# Shaping a minibinder for a nucleotidyl transferase domain

The starting design is a helical minibinder of 77 residues: MSTLSQQLLRAMDKAAARVGPAHGQRIRELAEKFYRGEATFEELDEALRILSRYVSESDPEYKLLRRLVELIKEERQ

Its target is a polymerase nucleotidyl transferase domain-containing protein from the Bacteroidota/Chlorobiota group: MTDKLNILKDLKYHLQRHYNNTIKDIILFGSQASNTAKSDSDFDILIVLEKDYNRNDENIILDLCYDINLKYNIVINVHFISKTEINSLRGRQPLYTNALSNGIYA

Co-folded model of the target and the binder:
């Protein structure tokens, strides 16, 4: 668990240095968070943004996640939500509610 | 398209940049087929085989491409 939290913190630092939008939260969820992962499972990570975002924002963050994938020999399966979307139908989907309620926050 | 699929496309783009022009063009064609949902598992393996002619299996980009292909196959089974 500590190694996974260090990866999340490194990702958060990397995004904060190179992405010009406010990152509210970075949350590990899914099998890596619940310790049910097989050895080669991907890392399900929810990125909560303070502001609304578009496709260009997603592409920038995905490129930065690629750097972390290489550094740690992992695969990040990244998901995005903004603060305003949390209270919308999108934010009420089980994926987002479970990550927000039960995930490991960086 | 899933974010896992988007990461595979990025890894294929990176692989295309590391190989000779003809092989790079082939990898980009395979990525386009994947984007359209038309790539077979064998075609995804072809991208790995092409990259392996230029880098060792210990290369970080090769290892990442391999894991992404494996995860995509698992997702679609």
């Amino acid at each position: 668990m500590t190694d996974k939290l260090n990866i999340l913190k490194d990702l958060k630092y990397h995004l904060q240095r190179h992405y010009n939008n406010t990152i509210k939260d970075i949350i590990l969820f899914g099998s890596q968070a619940s310790n049910t992962a097989k050895s080669d499972s991907d890392f399900d990570i929810l990125i909560v943004l303070e502001k609304d975002y578009n496709r260009n924002d997603e592409n920038i963050i995905l490129d930065l996640c690629y750097d972390i994938n290489l550094k740690y020999n992992i695969v990040i399966n990244v998901h995005f939500i903004s603060k305003t979307e949390i209270n919308s139908l999108r934010g009420r989907q089980p994926l987002y509610t479970n990550a927000l309620s039960n995930g490991i926050y960086a | 398209m899933s974010t896992l699929s988007q990461q595979l496309l990025r890894a294929m783009d990176k692989a295309a940049a590391r190989v000779g022009p003809a092989h790079g063009q082939r990898i980009r064609e395979l990525a386009e087929k994947f984007y359209r949902g038309e790539a077979t598992f064998e075609e995804l393996d072809e991208a790995l085989r092409i990259l392996s002619r230029y880098v060792s299996e210990s290369d970080p980009e090769y290892k990442l491409l391999r894991r992404l292909v494996e995860l995509i196959k698992e997702e679609r089974q």

Helices 1 and 4 of the binder form the interface. Along helix 1, Thr3 hydrogen-bonds to a target strand, while Gln6, Arg10 and Lys14 face a target helix. From helix 4, Leu64 rests against target Tyr66, Asn69 and Leu70, Arg67 reaches the target's loops, and Leu68 and Leu71 cover target Val75.

All structures and outcomes here are computed, and none has been measured. Each variant is compared with its parent, the best design up to that point, and every swap is in the binder.

## The target's helix and nearby loops

Would p.Gln6Phe/p.Arg67Met be a step backward for this binder?

Prediction: No, a step forward, and this variant becomes the parent. Phe6 stays against target Leu62 but gives up the glutamine's hydrogen bond to target Arg55. Met67 trades the arginine's hydrogen bonds to the backbone of target Asp40, Ser41 and Asn73 for packing against target Asn73, Ile74 and Val75. Binder Gln7 also gains a hydrogen bond to target Asn69. Nonpolar contact may outweigh the lost bonds, though either swap could be responsible.

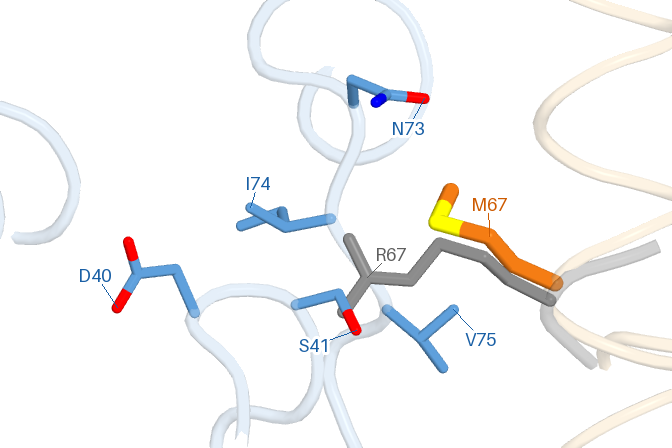
The swap p.Arg67Met beside target Asp40, Ser41 and Asn73 to Val75, with the old side chain gray, the new one orange and target residues blue. In every panel, a dashed line is a polar contact in that particular model; some don't hold up in repeat predictions, and the text doesn't count them.

Can p.Lys14Arg/p.Leu51Phe be regarded as beneficial for engagement of the target?

Prediction: Yes, it is beneficial, and both swaps carry forward. Arg14 lies against target Tyr66 as the lysine does, and position 51, in helix 3, has no lasting target contact with either side chain. Binder Glu61 picks up contact with target Leu70, but the contacts do little to explain the gain.

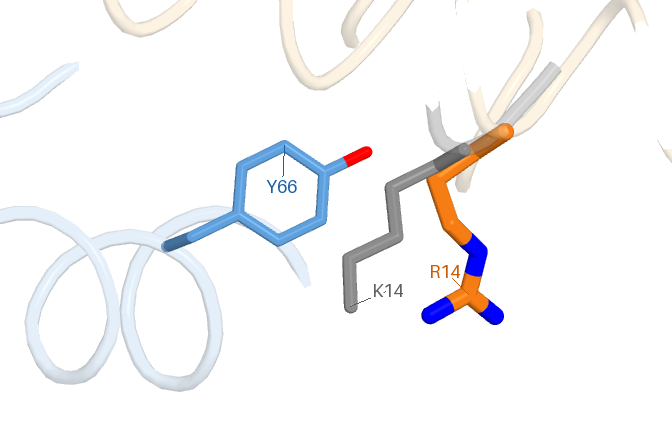
The swap p.Lys14Arg next to target Tyr66.

True or false: p.Phe6Ile/p.Gln7Ala would cost the binder some of its binding to the target.

Prediction: True, binding is lost. Phe6 spans target Asn59, Leu62 and Asp63, whereas Ile6 reaches only the leucine. Ala7 cannot make the glutamine's hydrogen bonds to target Asn69 and the backbone of target Ile76. Either loss could loosen helix 1.

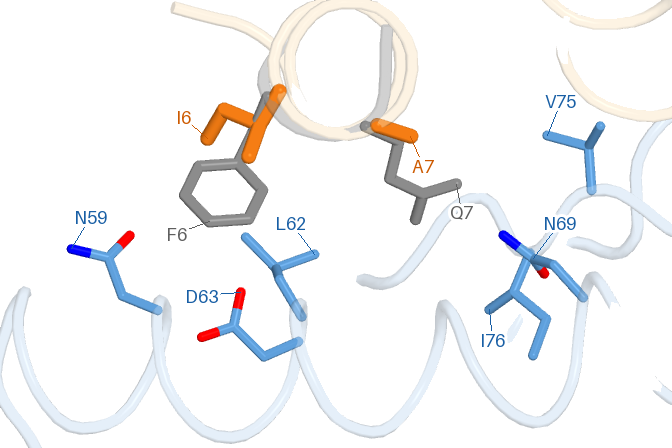
The swaps p.Phe6Ile/p.Gln7Ala with target Asn59, Leu62, Asp63, Asn69 and Ile76.

Would p.Arg14Lys/p.Leu64Asn set this binder back?

Prediction: Yes, binding worsens. Lys14 still meets target Tyr66, but where Leu64 fits among target Tyr66, Asn69 and Leu70, Asn64 retains only the last. A small polar amide is probably a poor match for this largely nonpolar patch, although the return to lysine may contribute.

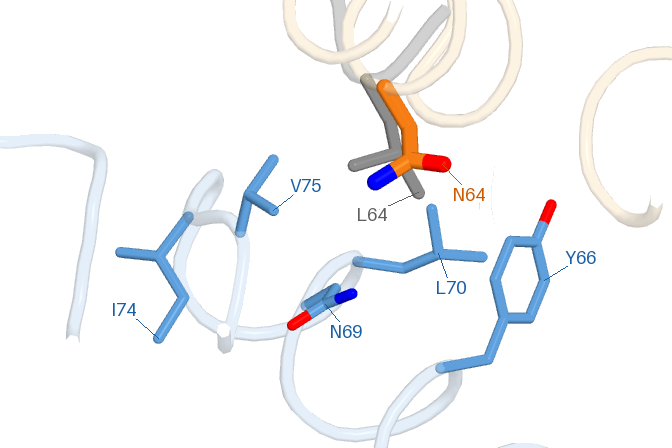
The swap p.Leu64Asn among target Tyr66, Asn69 and Leu70.

## Around target Val75 and Tyr66

Can p.Lys63Asn/p.Leu68Glu be considered helpful for engaging the target?

Prediction: No, it is strongly detrimental. Asn63 turns a glancing contact with target Asn73 into a hydrogen bond. Glu68 remains against target Val75, but puts a carboxylate where leucine offers a hydrocarbon surface. Shielding that charge from water is likely costly. Binder Gln7 also loses its hydrogen bond to target Asn69.

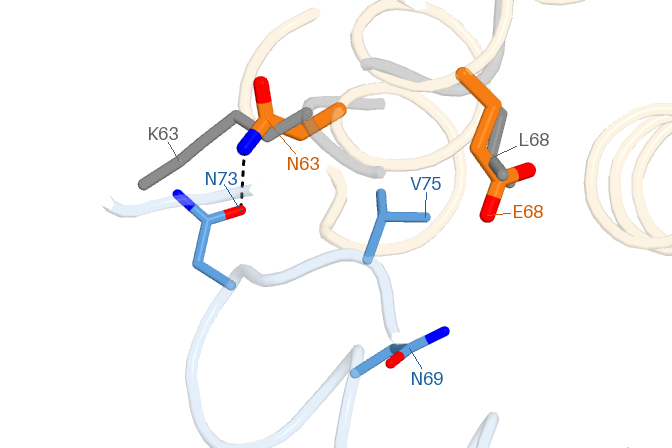
The swaps p.Lys63Asn/p.Leu68Glu near target Asn69, Asn73 and Val75.

True or false: p.Ala11Leu/p.Met67Phe would weaken the binder's hold on the target.

Prediction: True, and by a large margin. Leu11 presses on target Tyr66, which alanine only grazes. Phe67 keeps target Ile74 and Val75 but exchanges target Asn73 for Asp40, and binder Glu70 ends up near that same aspartate. A rigid ring may fit less well than flexible methionine, and the neighboring negative charges may repel. Crowding at position 11 is also possible.

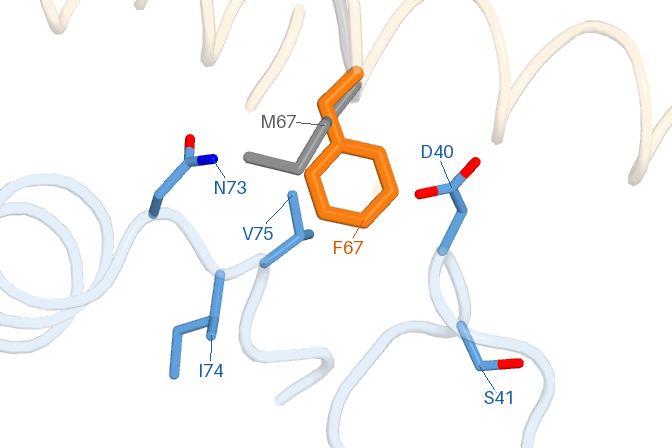
The swap p.Met67Phe with target Asp40, Asn73, Ile74 and Val75.

Would p.Met67Leu/p.Leu68Arg be a step backward?

Prediction: Yes, binding worsens sharply. In the parent, Met67 lies along target Asn73 to Val75, and Leu68 shares that valine. The variant cannot be placed reliably on the target, so its contacts are unknown. A charge at position 68 is again a plausible cause.

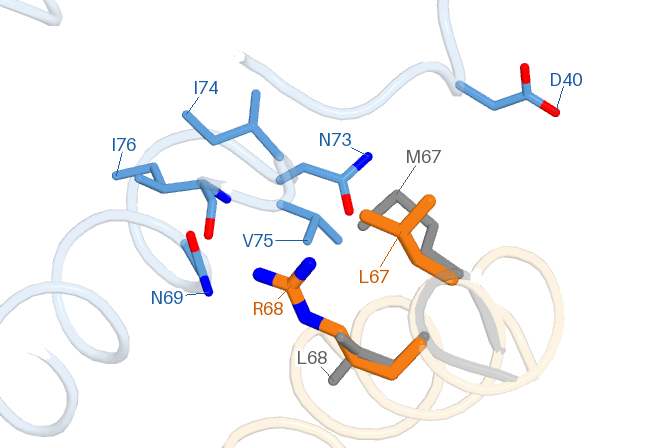
The swaps p.Met67Leu/p.Leu68Arg, overlaid on the parent's pose, near target Asn73, Ile74 and Val75.

Can p.Arg14Glu/p.Glu61Met be regarded as good for binding?

Prediction: No, it is detrimental. Glu14 keeps the contact with target Tyr66 and adds a hydrogen bond to it, while Met61 only brushes target Leu70, on which Glu61 rests. The weaker packing may matter, as may reversing a charge opposite the helix that carries target Asp63. An extra hydrogen bond does not guarantee a gain.

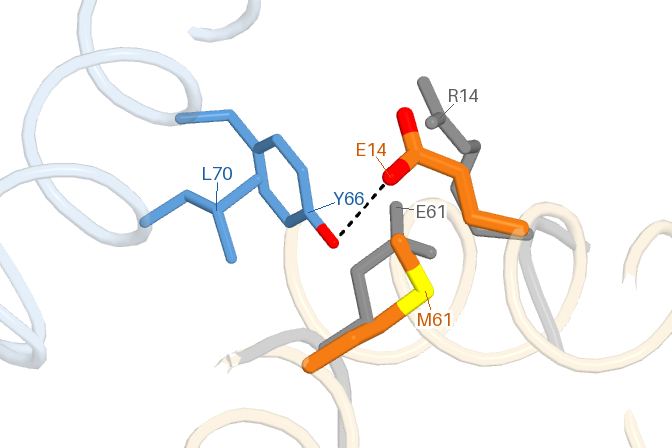
The swaps p.Arg14Glu/p.Glu61Met beside target Tyr66 and Leu70.

True or false: p.Met67Tyr/p.Leu68Val would cost the binder some binding.

Prediction: True, binding is lost. Tyr67 keeps the methionine's partners and adds hydrogen bonds to the backbone of target Asp40 and Ser41. However, the shorter Val68 scarcely reaches target Val75, and binder Gln7 loses its bond to the backbone of target Ile76. These losses may outweigh what the tyrosine adds.

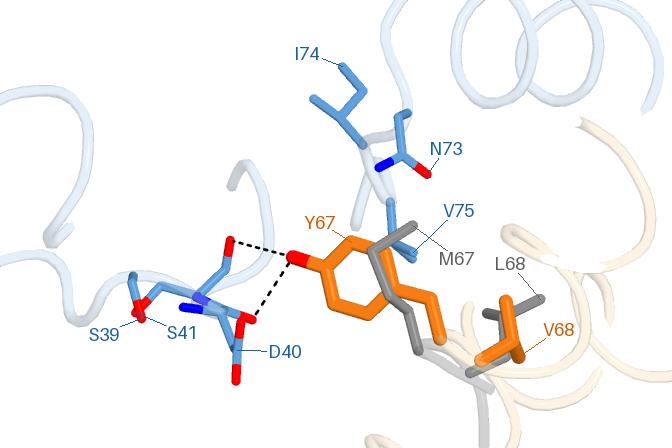
The swaps p.Met67Tyr/p.Leu68Val with target Asp40, Ser41 and Asn73 to Val75.

Would p.Met67Asn/p.Leu68Met move this binder backward?

Prediction: Yes, binding weakens. Met68 preserves the contact with target Val75. Asn67 hydrogen-bonds to target Asn73 but no longer covers target Ile74 and Val75, which suggests that a polar bond is a poor substitute for nonpolar packing here.

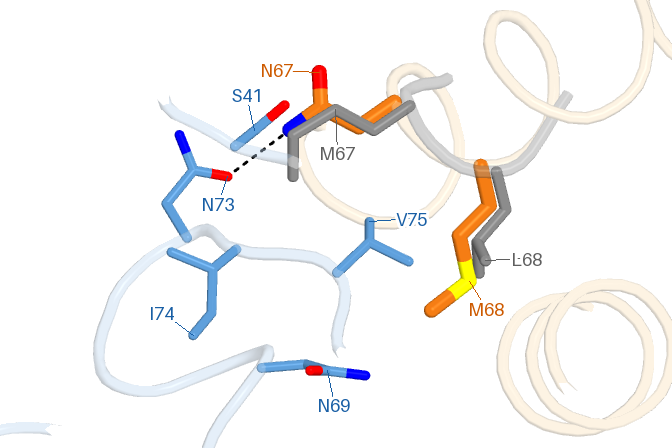
The swaps p.Met67Asn/p.Leu68Met facing target Asn73, Ile74 and Val75.

## The start of binder helix 1

Can p.Thr3Trp/p.Phe6Ile be seen as beneficial for engaging the target?

Prediction: No, it is highly detrimental. Trp3 spreads over target Leu62 and Ile76 to Val78, replacing the threonine's hydrogen bond to target Asn77 with one to the backbone of target Ile76. Ile6 loses the phenylalanine's hold on the target helix altogether. Since Ile6 does reach target Leu62 in the earlier variant that retains Thr3, the bulky tryptophan may be pushing helix 1 away.

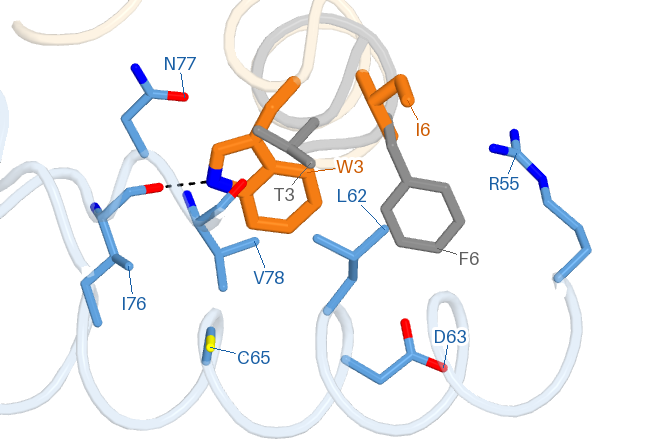
The swaps p.Thr3Trp/p.Phe6Ile with target Leu62, Asp63 and Ile76 to Val78.

True or false: p.Phe6Arg/p.Arg53Lys would reduce binding to the target.

Prediction: False; the variant gains binding and becomes the parent. Arg6 keeps target Leu62, leaves target Asn59 and Asp63, and lies along target Arg55 and Glu58, forming a salt bridge with the glutamate. That pairing plausibly outweighs repulsion from the target's arginine. Position 53 makes no stable target contact before or after, so Arg6 is the likelier cause, though it is not tested alone.

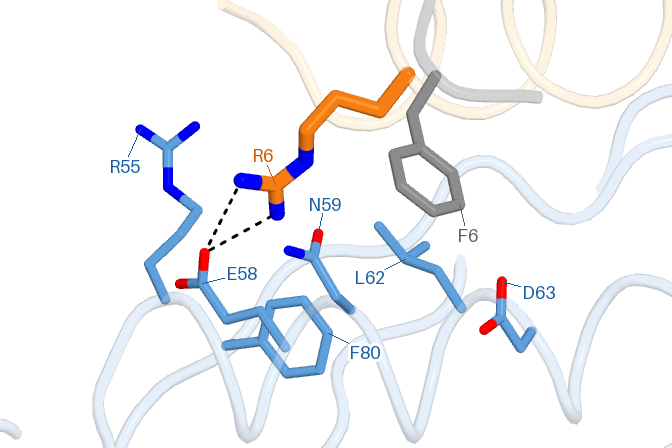
The swap p.Phe6Arg among target Arg55, Glu58, Asn59, Leu62 and Asp63.

## The center, the rim and the binder's other surfaces

Would p.Gln7Leu/p.Leu64Ile be a step backward for this binder?

Prediction: Yes, binding worsens. Leu7 still touches target Leu62 but lacks the amide that links target Asn69 to the backbone of target Ile76. Ile64, branched closer to its backbone than leucine, keeps target Tyr66 and Asn69 but trades target Leu70 for Asn73. Both the missing bonds and the shifted packing could hurt.

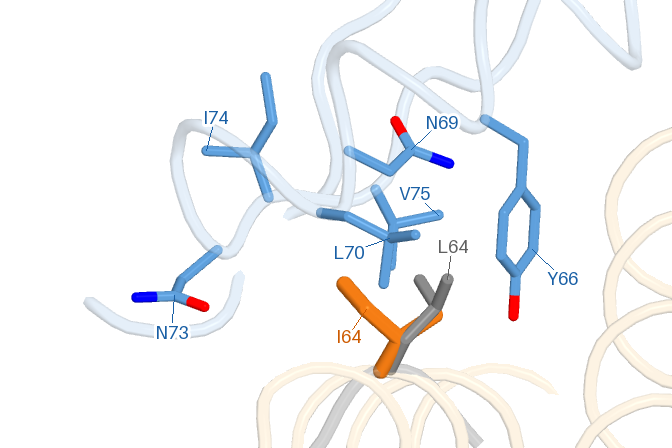
The swap p.Leu64Ile with target Tyr66, Asn69, Leu70 and Asn73.

Can p.Glu61Phe/p.Leu71Met be counted as a benefit to binding?

Prediction: No, it is detrimental. Phe61 leans on target Tyr66 but forfeits the glutamate's hydrogen bond to it and its contact with target Leu70. Met71 meets target Asp42 and Val75 just as leucine does, so the contacts point tentatively to position 61. A new salt bridge from binder Arg14 to target Asp63 does not rescue the variant.

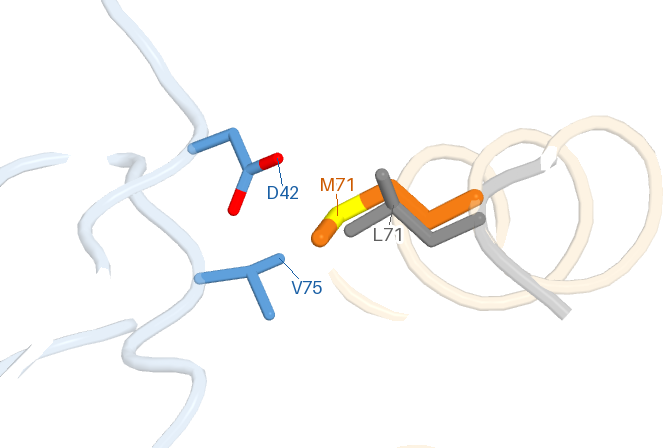
The swap p.Leu71Met beside target Asp42 and Val75.

True or false: p.Asp13Glu/p.Phe41Asn would cost the binder some of its grip.

Prediction: False; binding is retained at about the same level, and the parent stays. Neither position has a persistent target contact before or after, which fits the lack of change.

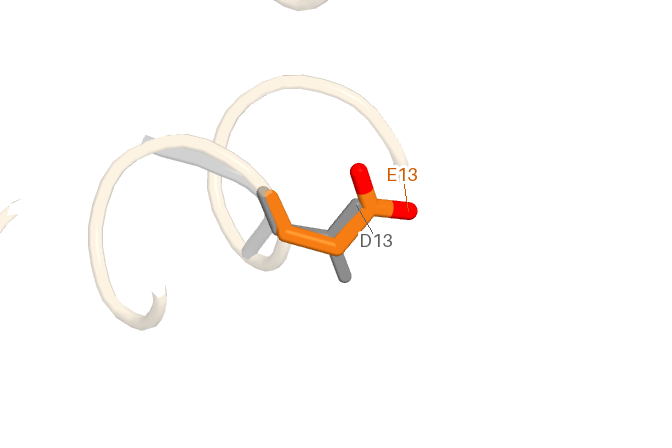
The swap p.Asp13Glu, with no target residue near enough to be drawn.

Would p.Gln7Asn/p.Arg10Tyr be a setback?

Prediction: Yes, binding worsens greatly. The shorter Asn7 still bonds to the backbone of target Ile76 but loses target Asn69 and Leu62. Tyr10 stays on target Tyr66 without the arginine's salt bridge to target Asp63. Reach at one position and charge at the other may both matter.

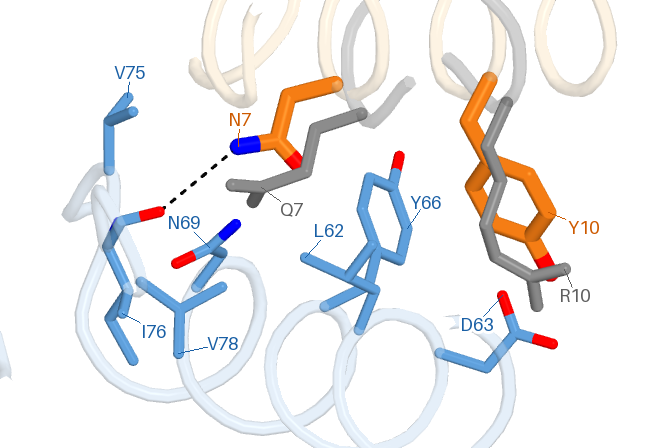
The swaps p.Gln7Asn/p.Arg10Tyr with target Leu62, Asp63, Tyr66, Asn69 and Ile76.

## The whole interface

The best design overall carries p.Gln6Arg/p.Lys14Arg/p.Leu51Phe/p.Arg53Lys/p.Arg67Met. It is predicted to bind far better than the starting design, and its interface is modelled with confidence.

Its sequence is: MSTLSRQLLRAMDRAAARVGPAHGQRIRELAEKFYRGEATFEELDEALRIFSKYVSESDPEYKLLRMLVELIKEERQ

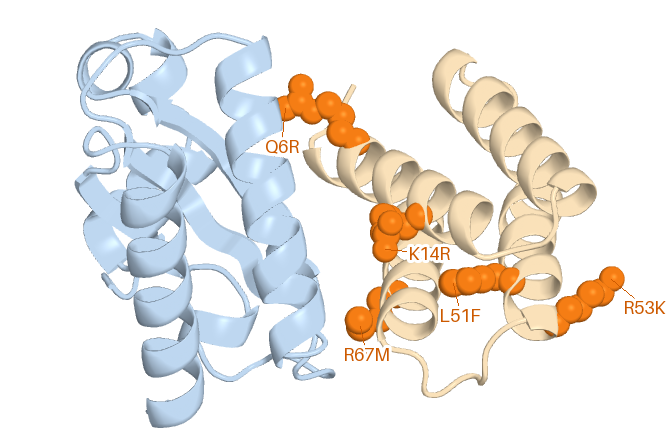
The final complex, with the target pale blue, the binder pale orange and side chains that differ from the start as orange spheres.

Because the swaps come in pairs, preferences at single positions are inferences. On binder helix 1, the predictions favor polar side chains with the reach to meet their partners. Arg6 and Arg10 pair with target Glu58 and Asp63, Gln7 bridges target Asn69 and the backbone of target Ile76, and Arg14 lies on target Tyr66. A compact Thr3 sits beside the target strand.

On binder helix 4, they favor mostly aliphatic packing: Leu64 against target Tyr66 and Leu70, flexible Met67 along target Asn73 to Val75, and Leu68 and Leu71 over that valine. Binder Glu61 adds a hydrogen bond to target Tyr66.

The predictions argue against charge at binder position 68, rings or a short polar side chain at 67, great bulk at 3, isoleucine at 6, and replacing Gln7, Arg10, Glu61 or Leu64. New hydrogen bonds are not expected to help much when they come at the expense of this packing.